The surface our binder covers is a patch of loops and a short stretch of helix on an ester cyclase from Halobacteriales. It offers exposed hydrophobic side chains, open backbone groups and a few acidic residues. Keep in mind that every structure and every effect on binding here is computed, and none is measured.

Here is the target: MVTTTRENKDVVRHYIEDAWNEAALDLVEDLIAAEAPHHDPTLSDRPDGPAGRKQSIQVYHTACPDVHISIEEMVAEDDLVAVRWTGRGTHEGELMGIEPTGTEIEITGMSINRMNEGQIAETWEVYDTHGMLQQIGVLPKQPTG

And here is the starting binder, a helical miniprotein of 71 residues: SHQKEILEKLAKKNPKIFVFIMEIMLEHGEIDEIFTEEDIDRILEKLKGNPEAYEKFKKIVKKWREKKAAQ

Modelled complex:
Amino acid sequence: MVTTTRENKDVVRHYIEDAWNEAALDLVEDLIAAEAPHHDPTLSDRPDGPAGRKQSIQVYHTACPDVHISIEEMVAEDDLVAVRWTGRGTHEGELMGIEPTGTEIEITGMSINRMNEGQIAETWEVYDTHGMLQQIGVLPKQPTG
Amino acid sequence: SHQKEILEKLAKKNPKIFVFIMEIMLEHGEIDEIFTEEDIDRILEKLKGNPEAYEKFKKIVKKWREKKAAQ
Repeated sequence: MVTTTRENKDVVRHYIEDAWNEAALDLVEDLIAAEAPHHDPTLSDRPDGPAGRKQSIQVYHTACPDVHISIEEMVAEDDLVAVRWTGRGTHEGELMGIEPTGTEIEITGMSINRMNEGQIAETWEVYDTHGMLQQIGVLPKQPTG
Repeated sequence: SHQKEILEKLAKKNPKIFVFIMEIMLEHGEIDEIFTEEDIDRILEKLKGNPEAYEKFKKIVKKWREKKAAQ
């Protein structure tokens, strides 16, 4: 049975707001298809499917216990759901091997999610890893202007 | 610099992540802002214990030096 674009958007919203933001790892098993690839620009050495998504959630929640992804826009057509999001958190735990700096992080990003039978079957993600490293002071900040 | 110290510690602690960050720095032309040739040679010695990271870092260093020579 083919899910509607409304149903697909509801699944992606549920994943972000309830599984990801709340670190509800058991819910990931319900919402992410087995073997679902996640094309993440930073965390590329993870298994496909729910196991890799759980590892990602754990990494960012460990690094930023107050992390929160806000959905700015969400559009769907056919089996695709695109999200423009903003992630915020405070660098209070180890992030990519970097000791906590106490800095506030704000990153924007976008994803495209391919849906299959009410689950996320594949995700393409882009977000500003270089900017994140600049914000926590590991890389040089570019001059504004 | 503080950034240099953080990244040199990372080279030992997590060589894969260090190499990933160095690739980002190469892309953005930032290696010269943080590291000297002496620093790079020291890091190469630290990475010899991890062959995969060592070989990847050698490629980054080669590209970095080629970019410098072309300028």

The binder's first helix runs past the target's Gly97 and Val138. Its second lies across the target's Met96, Thr129, His130 and Leu133, and its third reaches His130 and Pro140. We compare each mutant with the incumbent, the best design so far. Swaps are always in the binder.

## Mutant 1: Ala11

Ala11 to Leu is predicted to improve binding. Neither side chain at this first-helix position makes steady contact with the target. Nearby, the binder's Ile6 now rests on the target's Val138, and its Gln3 trades a backbone hydrogen bond to the target's Leu139 for packing against that residue. The larger side chain may help indirectly, by settling the helix. We carry Leu11 forward.

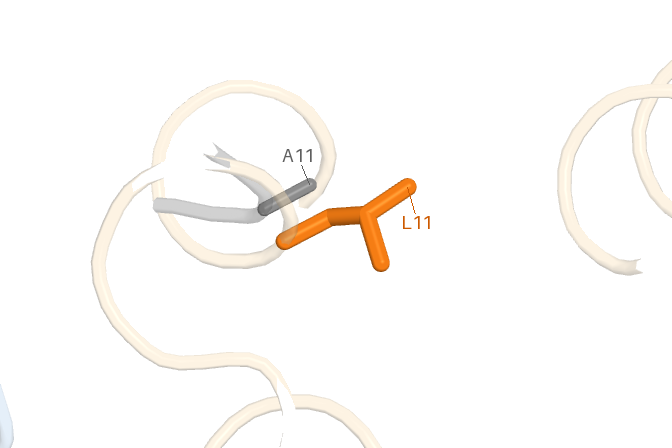
Ala11 to Leu, with the old side chain in gray and the new in orange; target residues, blue in these close-ups, are too distant to be drawn. In every panel, a dashed line is a polar contact in that particular model; some don't hold up in repeat predictions, and the text doesn't count them.

## Mutant 2: Gln3, Ile6 and Leu7

Introduced together, Gln3 to Gly, Ile6 to Arg and Leu7 to Val are a large setback for predicted binding. All three original residues sit in the first helix and touch the target's Val138, and the mutant has no reliable docked arrangement. Removing one side chain, charging another and shortening the third plausibly strips that valine of its cover, though we cannot apportion the blame.

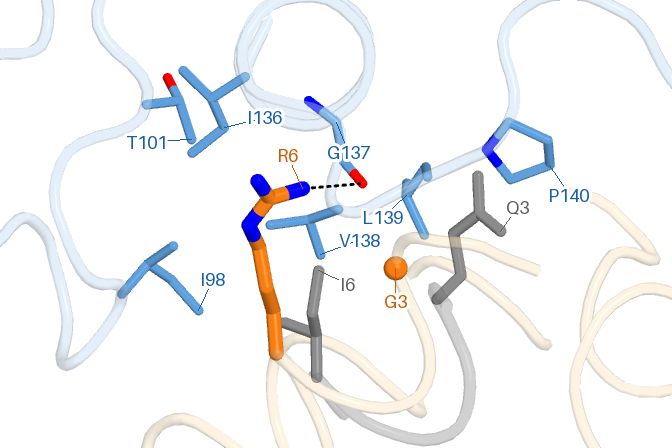
Ile6 to Arg and Gln3 to Gly, near the target's Ile98 and Ile136 through Pro140.

## Mutant 3: Gln3, Leu10 and Met25

Predicted affinity for the variant with Gln3 to Glu, Leu10 to Met and Met25 to Ile drops sharply. The old residues meet the target at Val138 and Leu139, at Gly97, and at Leu139, respectively. With the new ones, the binder cannot be placed with confidence. A charge beside hydrophobic residues could be responsible, as could either change of shape.

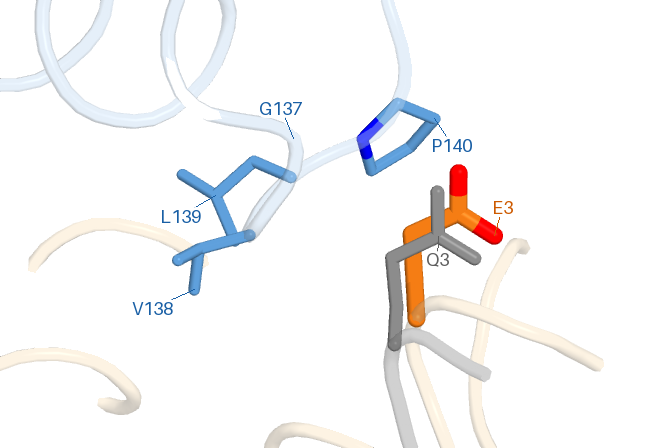
Gln3 to Glu, beside the target's Gly137, Val138, Leu139 and Pro140.

## Mutant 4: Leu10 and Ile21

Leu10 to His with Ile21 to Val is expected to impair binding severely. In the incumbent, Leu10 lies against the target's Gly97, and Ile21, in the second helix, against its Leu133. One swap brings in a polar ring and the other removes a carbon, so both could loosen a hydrophobic fit. No dependable complex emerges to tell us which matters more.

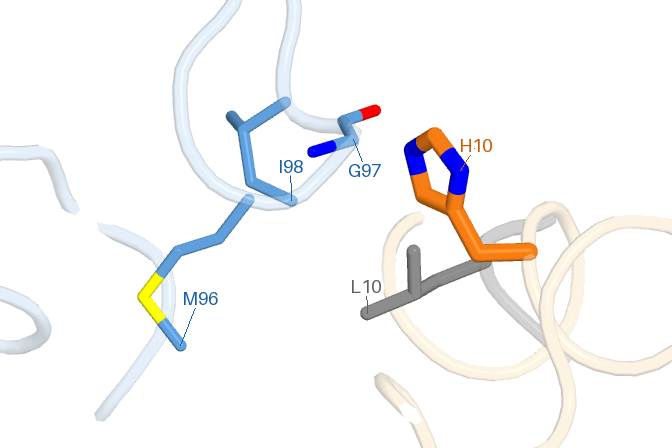
Leu10 to His, laid onto the incumbent's pose beside the target's Met96, Gly97 and Ile98.

## Mutant 5: Ile17

Introduced into this binder, Ile17 to Met is a neutral change for predicted binding. Either side chain reaches from the second helix to the target's Met96. Around it, contacts are traded: the binder's Asn14 gains a hydrogen bond to the Met96 backbone, for example, while its Phe20 loses touch with that residue. The exchange seems to come out even, and Ile17 stays.

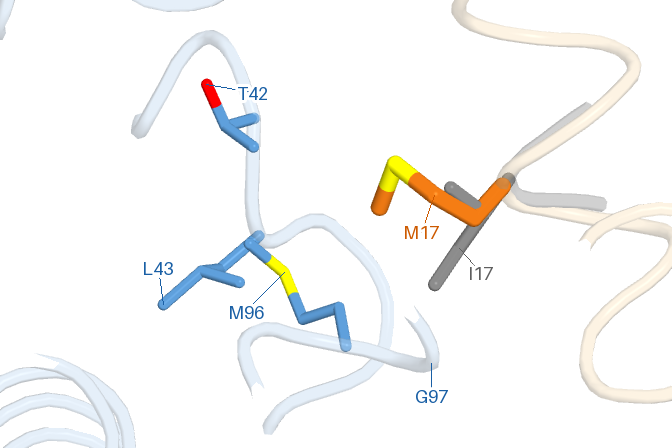
Ile17 to Met, with the target's Thr42, Leu43, Met96 and Gly97.

## Mutant 6: Ile6

Predicted affinity for the Ile6 to Met variant stays about the same. Methionine covers the target's Val138 as isoleucine does, which suggests that the exact hydrophobic shape matters little here. The salt bridge from the binder's Lys16 to the target's Asp45 also disappears, at no evident cost. The incumbent stands.

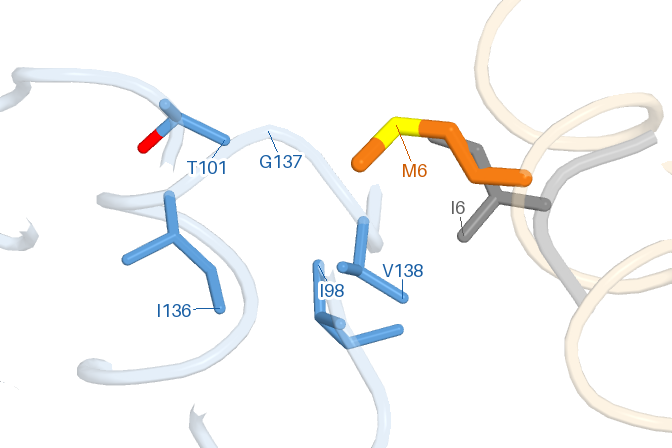
Ile6 to Met, near the target's Ile98, Gly137 and Val138.

## Mutant 7: Gln3, Ile17 and Asp41

The combination of Gln3 to Asn, Ile17 to Asn and Asp41 to Glu is predicted to improve binding. Where Gln3 only lay against the target's Val138 and Leu139, Asn3 hydrogen-bonds to the backbone of Gly137 and Val138 and touches Val138 and Pro140. Asn17 keeps the contact with the target's Met96 and adds a hydrogen bond to its backbone, while the binder's Ile21 now reaches Met96 too.

Position 41, in the binder's fourth helix, has no steady contact either way. Short amides seem well suited to these exposed loop backbones, but this mutant cannot divide the credit. All three swaps go forward.

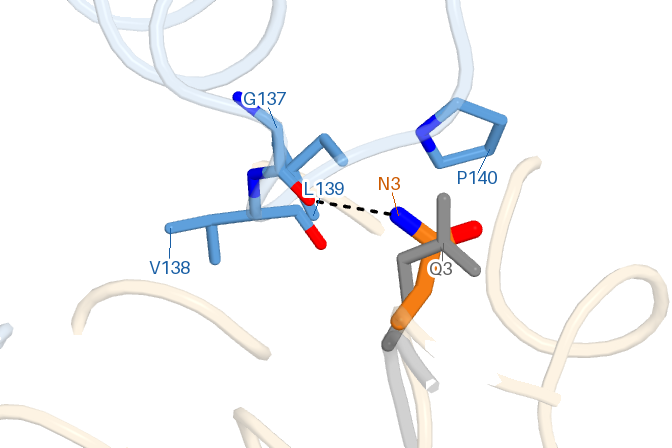
Gln3 to Asn, beside the target's loop from Gly137 to Pro140.

## Mutant 8: Glu27 and Gly29

Introduced as a pair, Glu27 to Asp and Gly29 to Asp leave predicted binding much as it was. They sit late in the second helix and in the following loop, with no lasting target contact before or after. The extra negative charge presumably faces solvent, and we keep the incumbent.

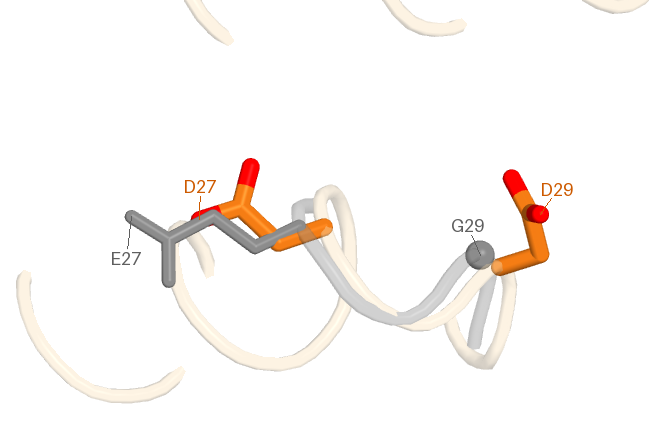
Glu27 to Asp and Gly29 to Asp, with no target residue close enough to be drawn.

## Mutant 9: Lys9, Ile24 and Glu30

Predicted affinity for the variant with Lys9 to Arg, Ile24 to Thr and Glu30 to Gln falls steeply. Lys9 only grazes the target's Glu99, and arginine makes no steady contact. Ile24 spans the target's Thr129 and His130, whereas threonine holds only His130. Gln30 keeps the hydrogen bond to His130 and gains one to the target's Pro140 backbone, but no longer packs against the histidine. Thinner packing on this target helix is a plausible cause, though no swap is isolated.

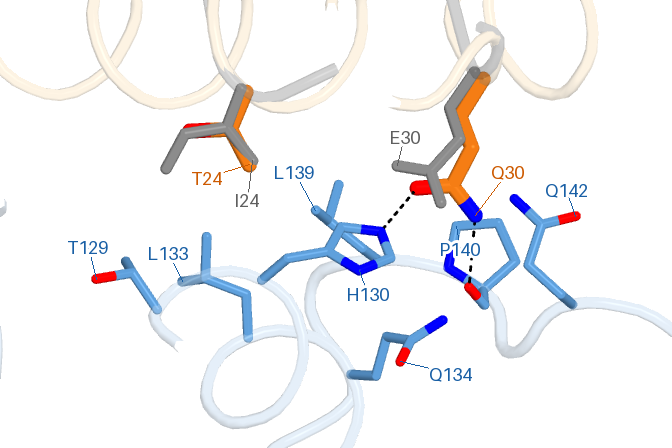
Glu30 to Gln and Ile24 to Thr, near the target's Thr129, His130, Leu133 and Pro140.

## Mutant 10: Ile6

Ile6 to Val is expected to make little difference to binding. Isoleucine rests on the target's Val138, and the shorter valine merely brushes Val138 and Ile98. Taken with the methionine result, this suggests a forgiving position, at least among hydrophobic residues. Ile6 remains.

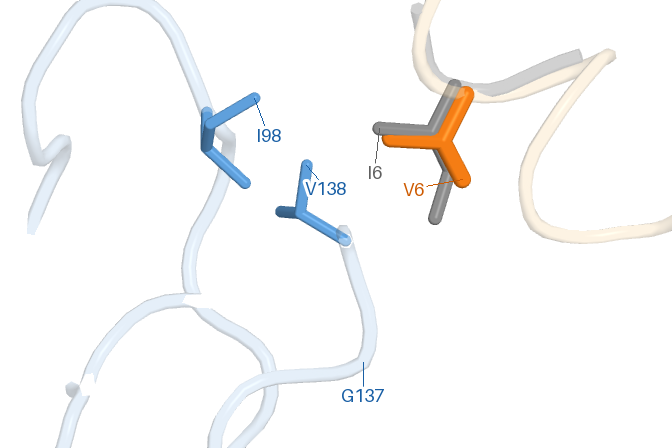
Ile6 to Val, with the target's Ile98, Gly137 and Val138.

## Mutant 11: Leu10, Asn17 and Ile24

Introduced together, Leu10 to Phe, Asn17 to Lys and Ile24 to Lys are a major setback for predicted binding. The incumbent uses these positions to cover the target's Gly97 and Ile98, to hydrogen-bond to its Met96 backbone, and to cover its Thr129 and His130. The mutant finds no convincing placement. A bulky ring and two long, charged side chains may simply not fit such close quarters.

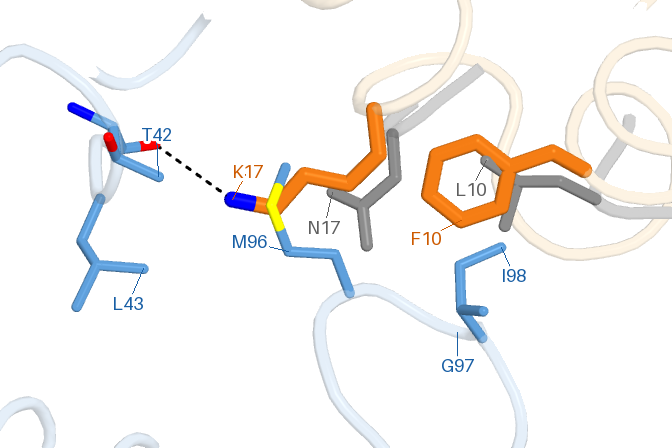
Leu10 to Phe and Asn17 to Lys, near the target's Thr42, Leu43, Met96, Gly97 and Ile98.

## Mutant 12: Lys16 and Ile24

Predicted affinity for the variant with Lys16 to Asn and Ile24 to Leu holds roughly steady. Leucine takes over isoleucine's contacts with the target's Thr129 and His130. Asparagine gives up the salt bridge to the target's Asp45, so again that pairing looks dispensable, perhaps because water competes for it. Neither swap is kept.

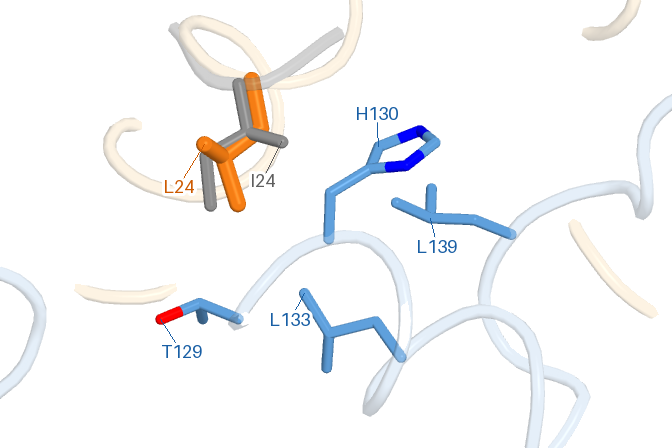
Ile24 to Leu, with the target's Thr129, His130, Leu133 and Leu139.

## Mutant 13: Lys13 and Ile21

Lys13 to Glu with Ile21 to His is predicted to impair binding. Lys13 forms a salt bridge with the target's Glu94 and hydrogen-bonds to its Gly97 backbone. Glutamate loses both and puts a negative charge close to the target's Glu99.

Ile21 nestles among the target's Met96, Leu133, Val138 and Leu139. Histidine keeps Leu133 and Val138 and reaches Ile98, but lets go of the other two, and the binder's Asn17 loses its hydrogen bond. Charge repulsion and a polar ring in a greasy hollow could each contribute.

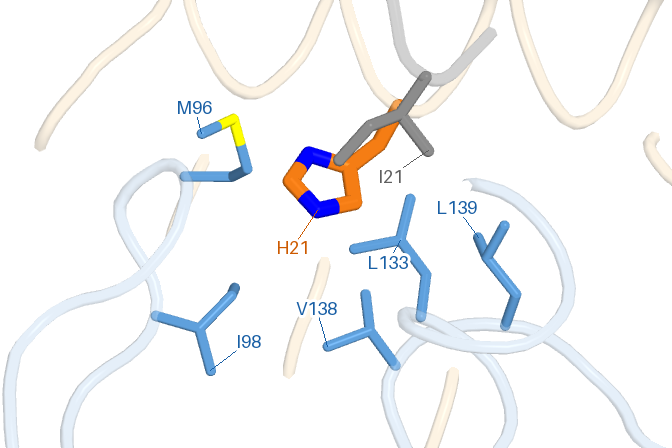
Ile21 to His, among the target's Met96, Ile98, Leu133, Val138 and Leu139.

## Mutant 14: Lys63

Introduced into this binder, Lys63 to Glu is neutral for predicted binding. This is a full charge reversal, but it falls in the fifth helix, where neither residue engages the target. That probably explains the indifference, and the incumbent is unchanged.

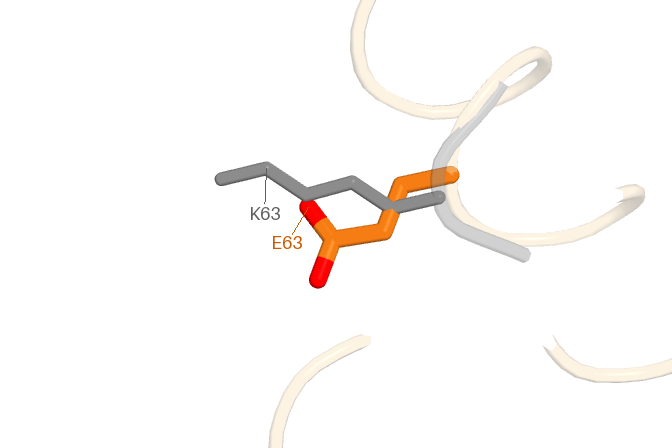
Lys63 to Glu, with no target residue near enough to be drawn.

## Mutant 15: Asn3

Predicted affinity for the Asn3 to Gln variant goes down. This restores the starting residue, which lies against the target's Val138 and Leu139 but lacks asparagine's hydrogen bonds to the Gly137 and Val138 backbone. The binder's Ile21 also loses the target's Met96. Here we do have an isolated test: the shorter amide is favored, apparently because its reach matches the loop. We keep Asn3.

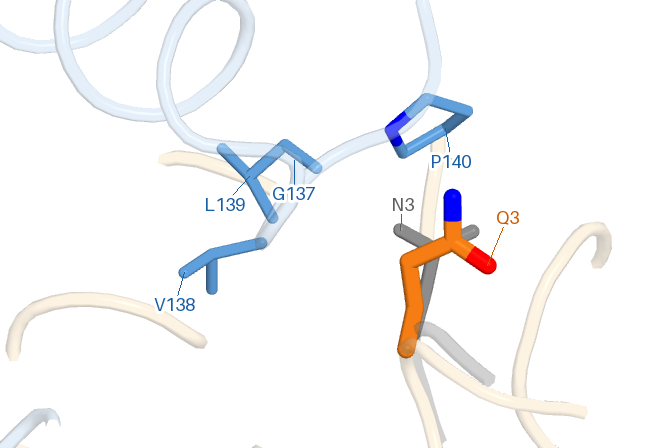
Asn3 to Gln, beside the target's Gly137, Val138, Leu139 and Pro140.

## Mutant 16: Lys16

Lys16 to Arg is expected to leave binding about where it is. Arginine preserves the salt bridge to the target's Asp45, without lysine's additional packing there. That fits a position that tolerates quite different polar side chains. Lys16 stays.

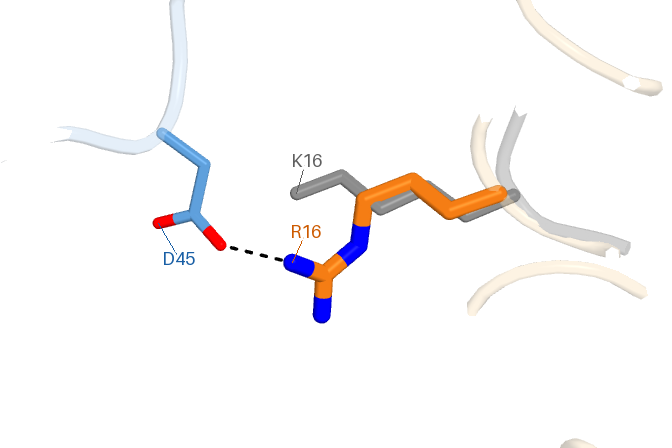
Lys16 to Arg, opposite the target's Asp45.

## Mutant 17: Glu23 and Met25

Introduced together, Glu23 to Lys and Met25 to Ala are a large improvement for predicted binding. Both sit in the second helix. Position 23 has no steady target contact with either charge. Met25 presses on the target's Leu139, which alanine hardly reaches, and the binder's Glu33 gains contact with the target's Pro140.

The contacts alone do not explain so large a gain. Less bulk may let the binder seat more comfortably, or lysine may suit an acidic target, and we cannot separate the two. This mutant becomes the incumbent.

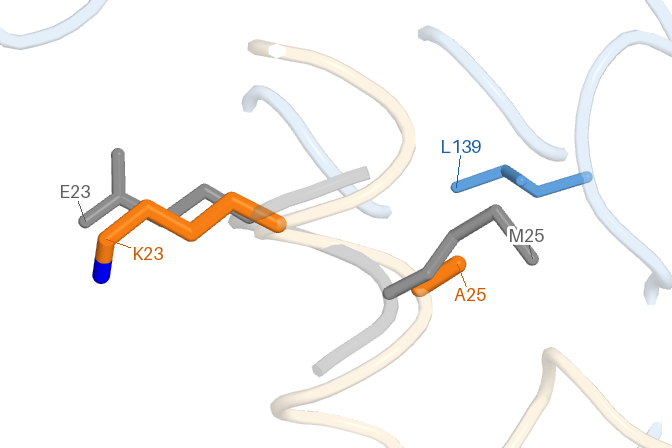
Met25 to Ala and Glu23 to Lys, with the target's Leu139.

## Mutant 18: Lys9 and Leu10

Predicted affinity for the variant with Lys9 to Leu and Leu10 to Pro drops heavily. In the incumbent, Lys9 now forms a salt bridge with the target's Glu99, and Leu10 covers its Gly97. The mutant yields no trustworthy pose. Leucine cannot pair with a charge, and proline tends to break a helix, so either swap could hurt.

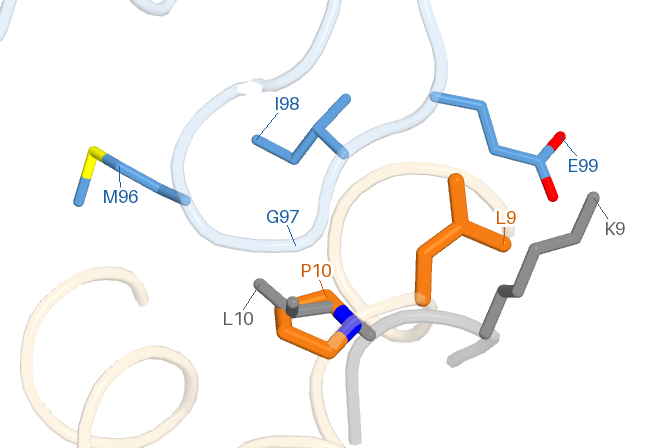
Leu10 to Pro and Lys9 to Leu, laid onto the incumbent's pose beside the target's Met96 through Glu99.

## Mutant 19: Leu10

Leu10 to Asp is predicted to impair binding greatly. Aspartate touches the target's Ile98 instead of Gly97, and the whole binder shifts. Its Lys13 stops packing against the target's Gly97, its Lys16 loses Asp45, and its Ile21 loses Met96. With only one swap, we can pin the loss on this position. Glycine leaves a flat stretch of backbone open, and leucine seems to cover it in a way a short, charged side chain cannot.

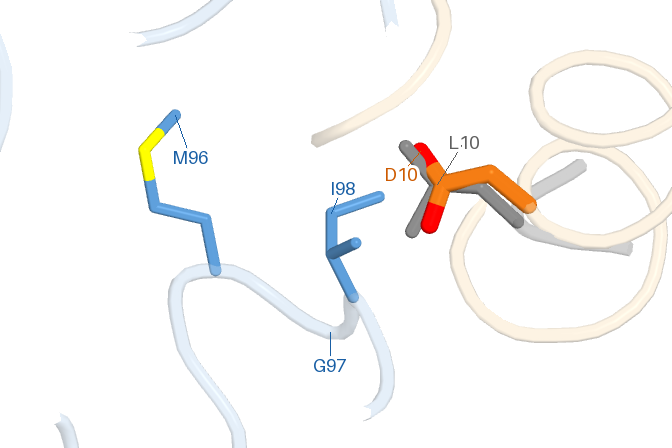
Leu10 to Asp, beside the target's Met96, Gly97 and Ile98.

## What this target wants

The best design is mutant 17, which carries Asn3, Leu11, Asn17, Lys23, Ala25 and Glu41. Its predicted binding is far better than that of the start, and its interface is modelled with confidence.

Here is its sequence: SHNKEILEKLLKKNPKNFVFIMKIALEHGEIDEIFTEEDIERILEKLKGNPEAYEKFKKIVKKWREKKAAQ

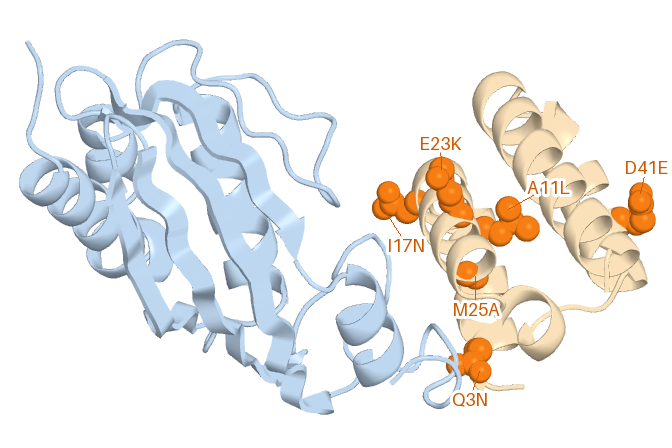
The final complex, with the target in pale blue, the binder in pale orange and the side chains that differ from the start as orange spheres.

The predictions favor a hydrophobic center. The binder's Leu10 covers the target's Gly97, and every mutant that replaces it fares far worse, although only aspartate is tested alone. The binder's Ile21 sits among the target's Met96, Leu133, Val138 and Leu139, with Leu7 and Phe20 extending the cover. Isoleucine or leucine at position 24 spans the target's Thr129 and His130.

Around that center, they favor short amides facing loop backbone: asparagine over glutamine at position 3 and, less certainly, asparagine at 17. The favored design also pairs its Lys9 and Lys13 with the target's Glu99 and Glu94, and its His28 and Glu30 with the target's His130. Alanine at 25 and lysine at 23 are supported only as a pair, and leucine at 11 seems to help without steady target contact.

There is latitude among hydrophobic residues at position 6 and polar ones at 16. What the predictions disfavor is charge at position 10 and, on the evidence of combined swaps, polar residues at 21 or 24, an acid at 13 beside the target's glutamates, and stripping the cover from its Val138.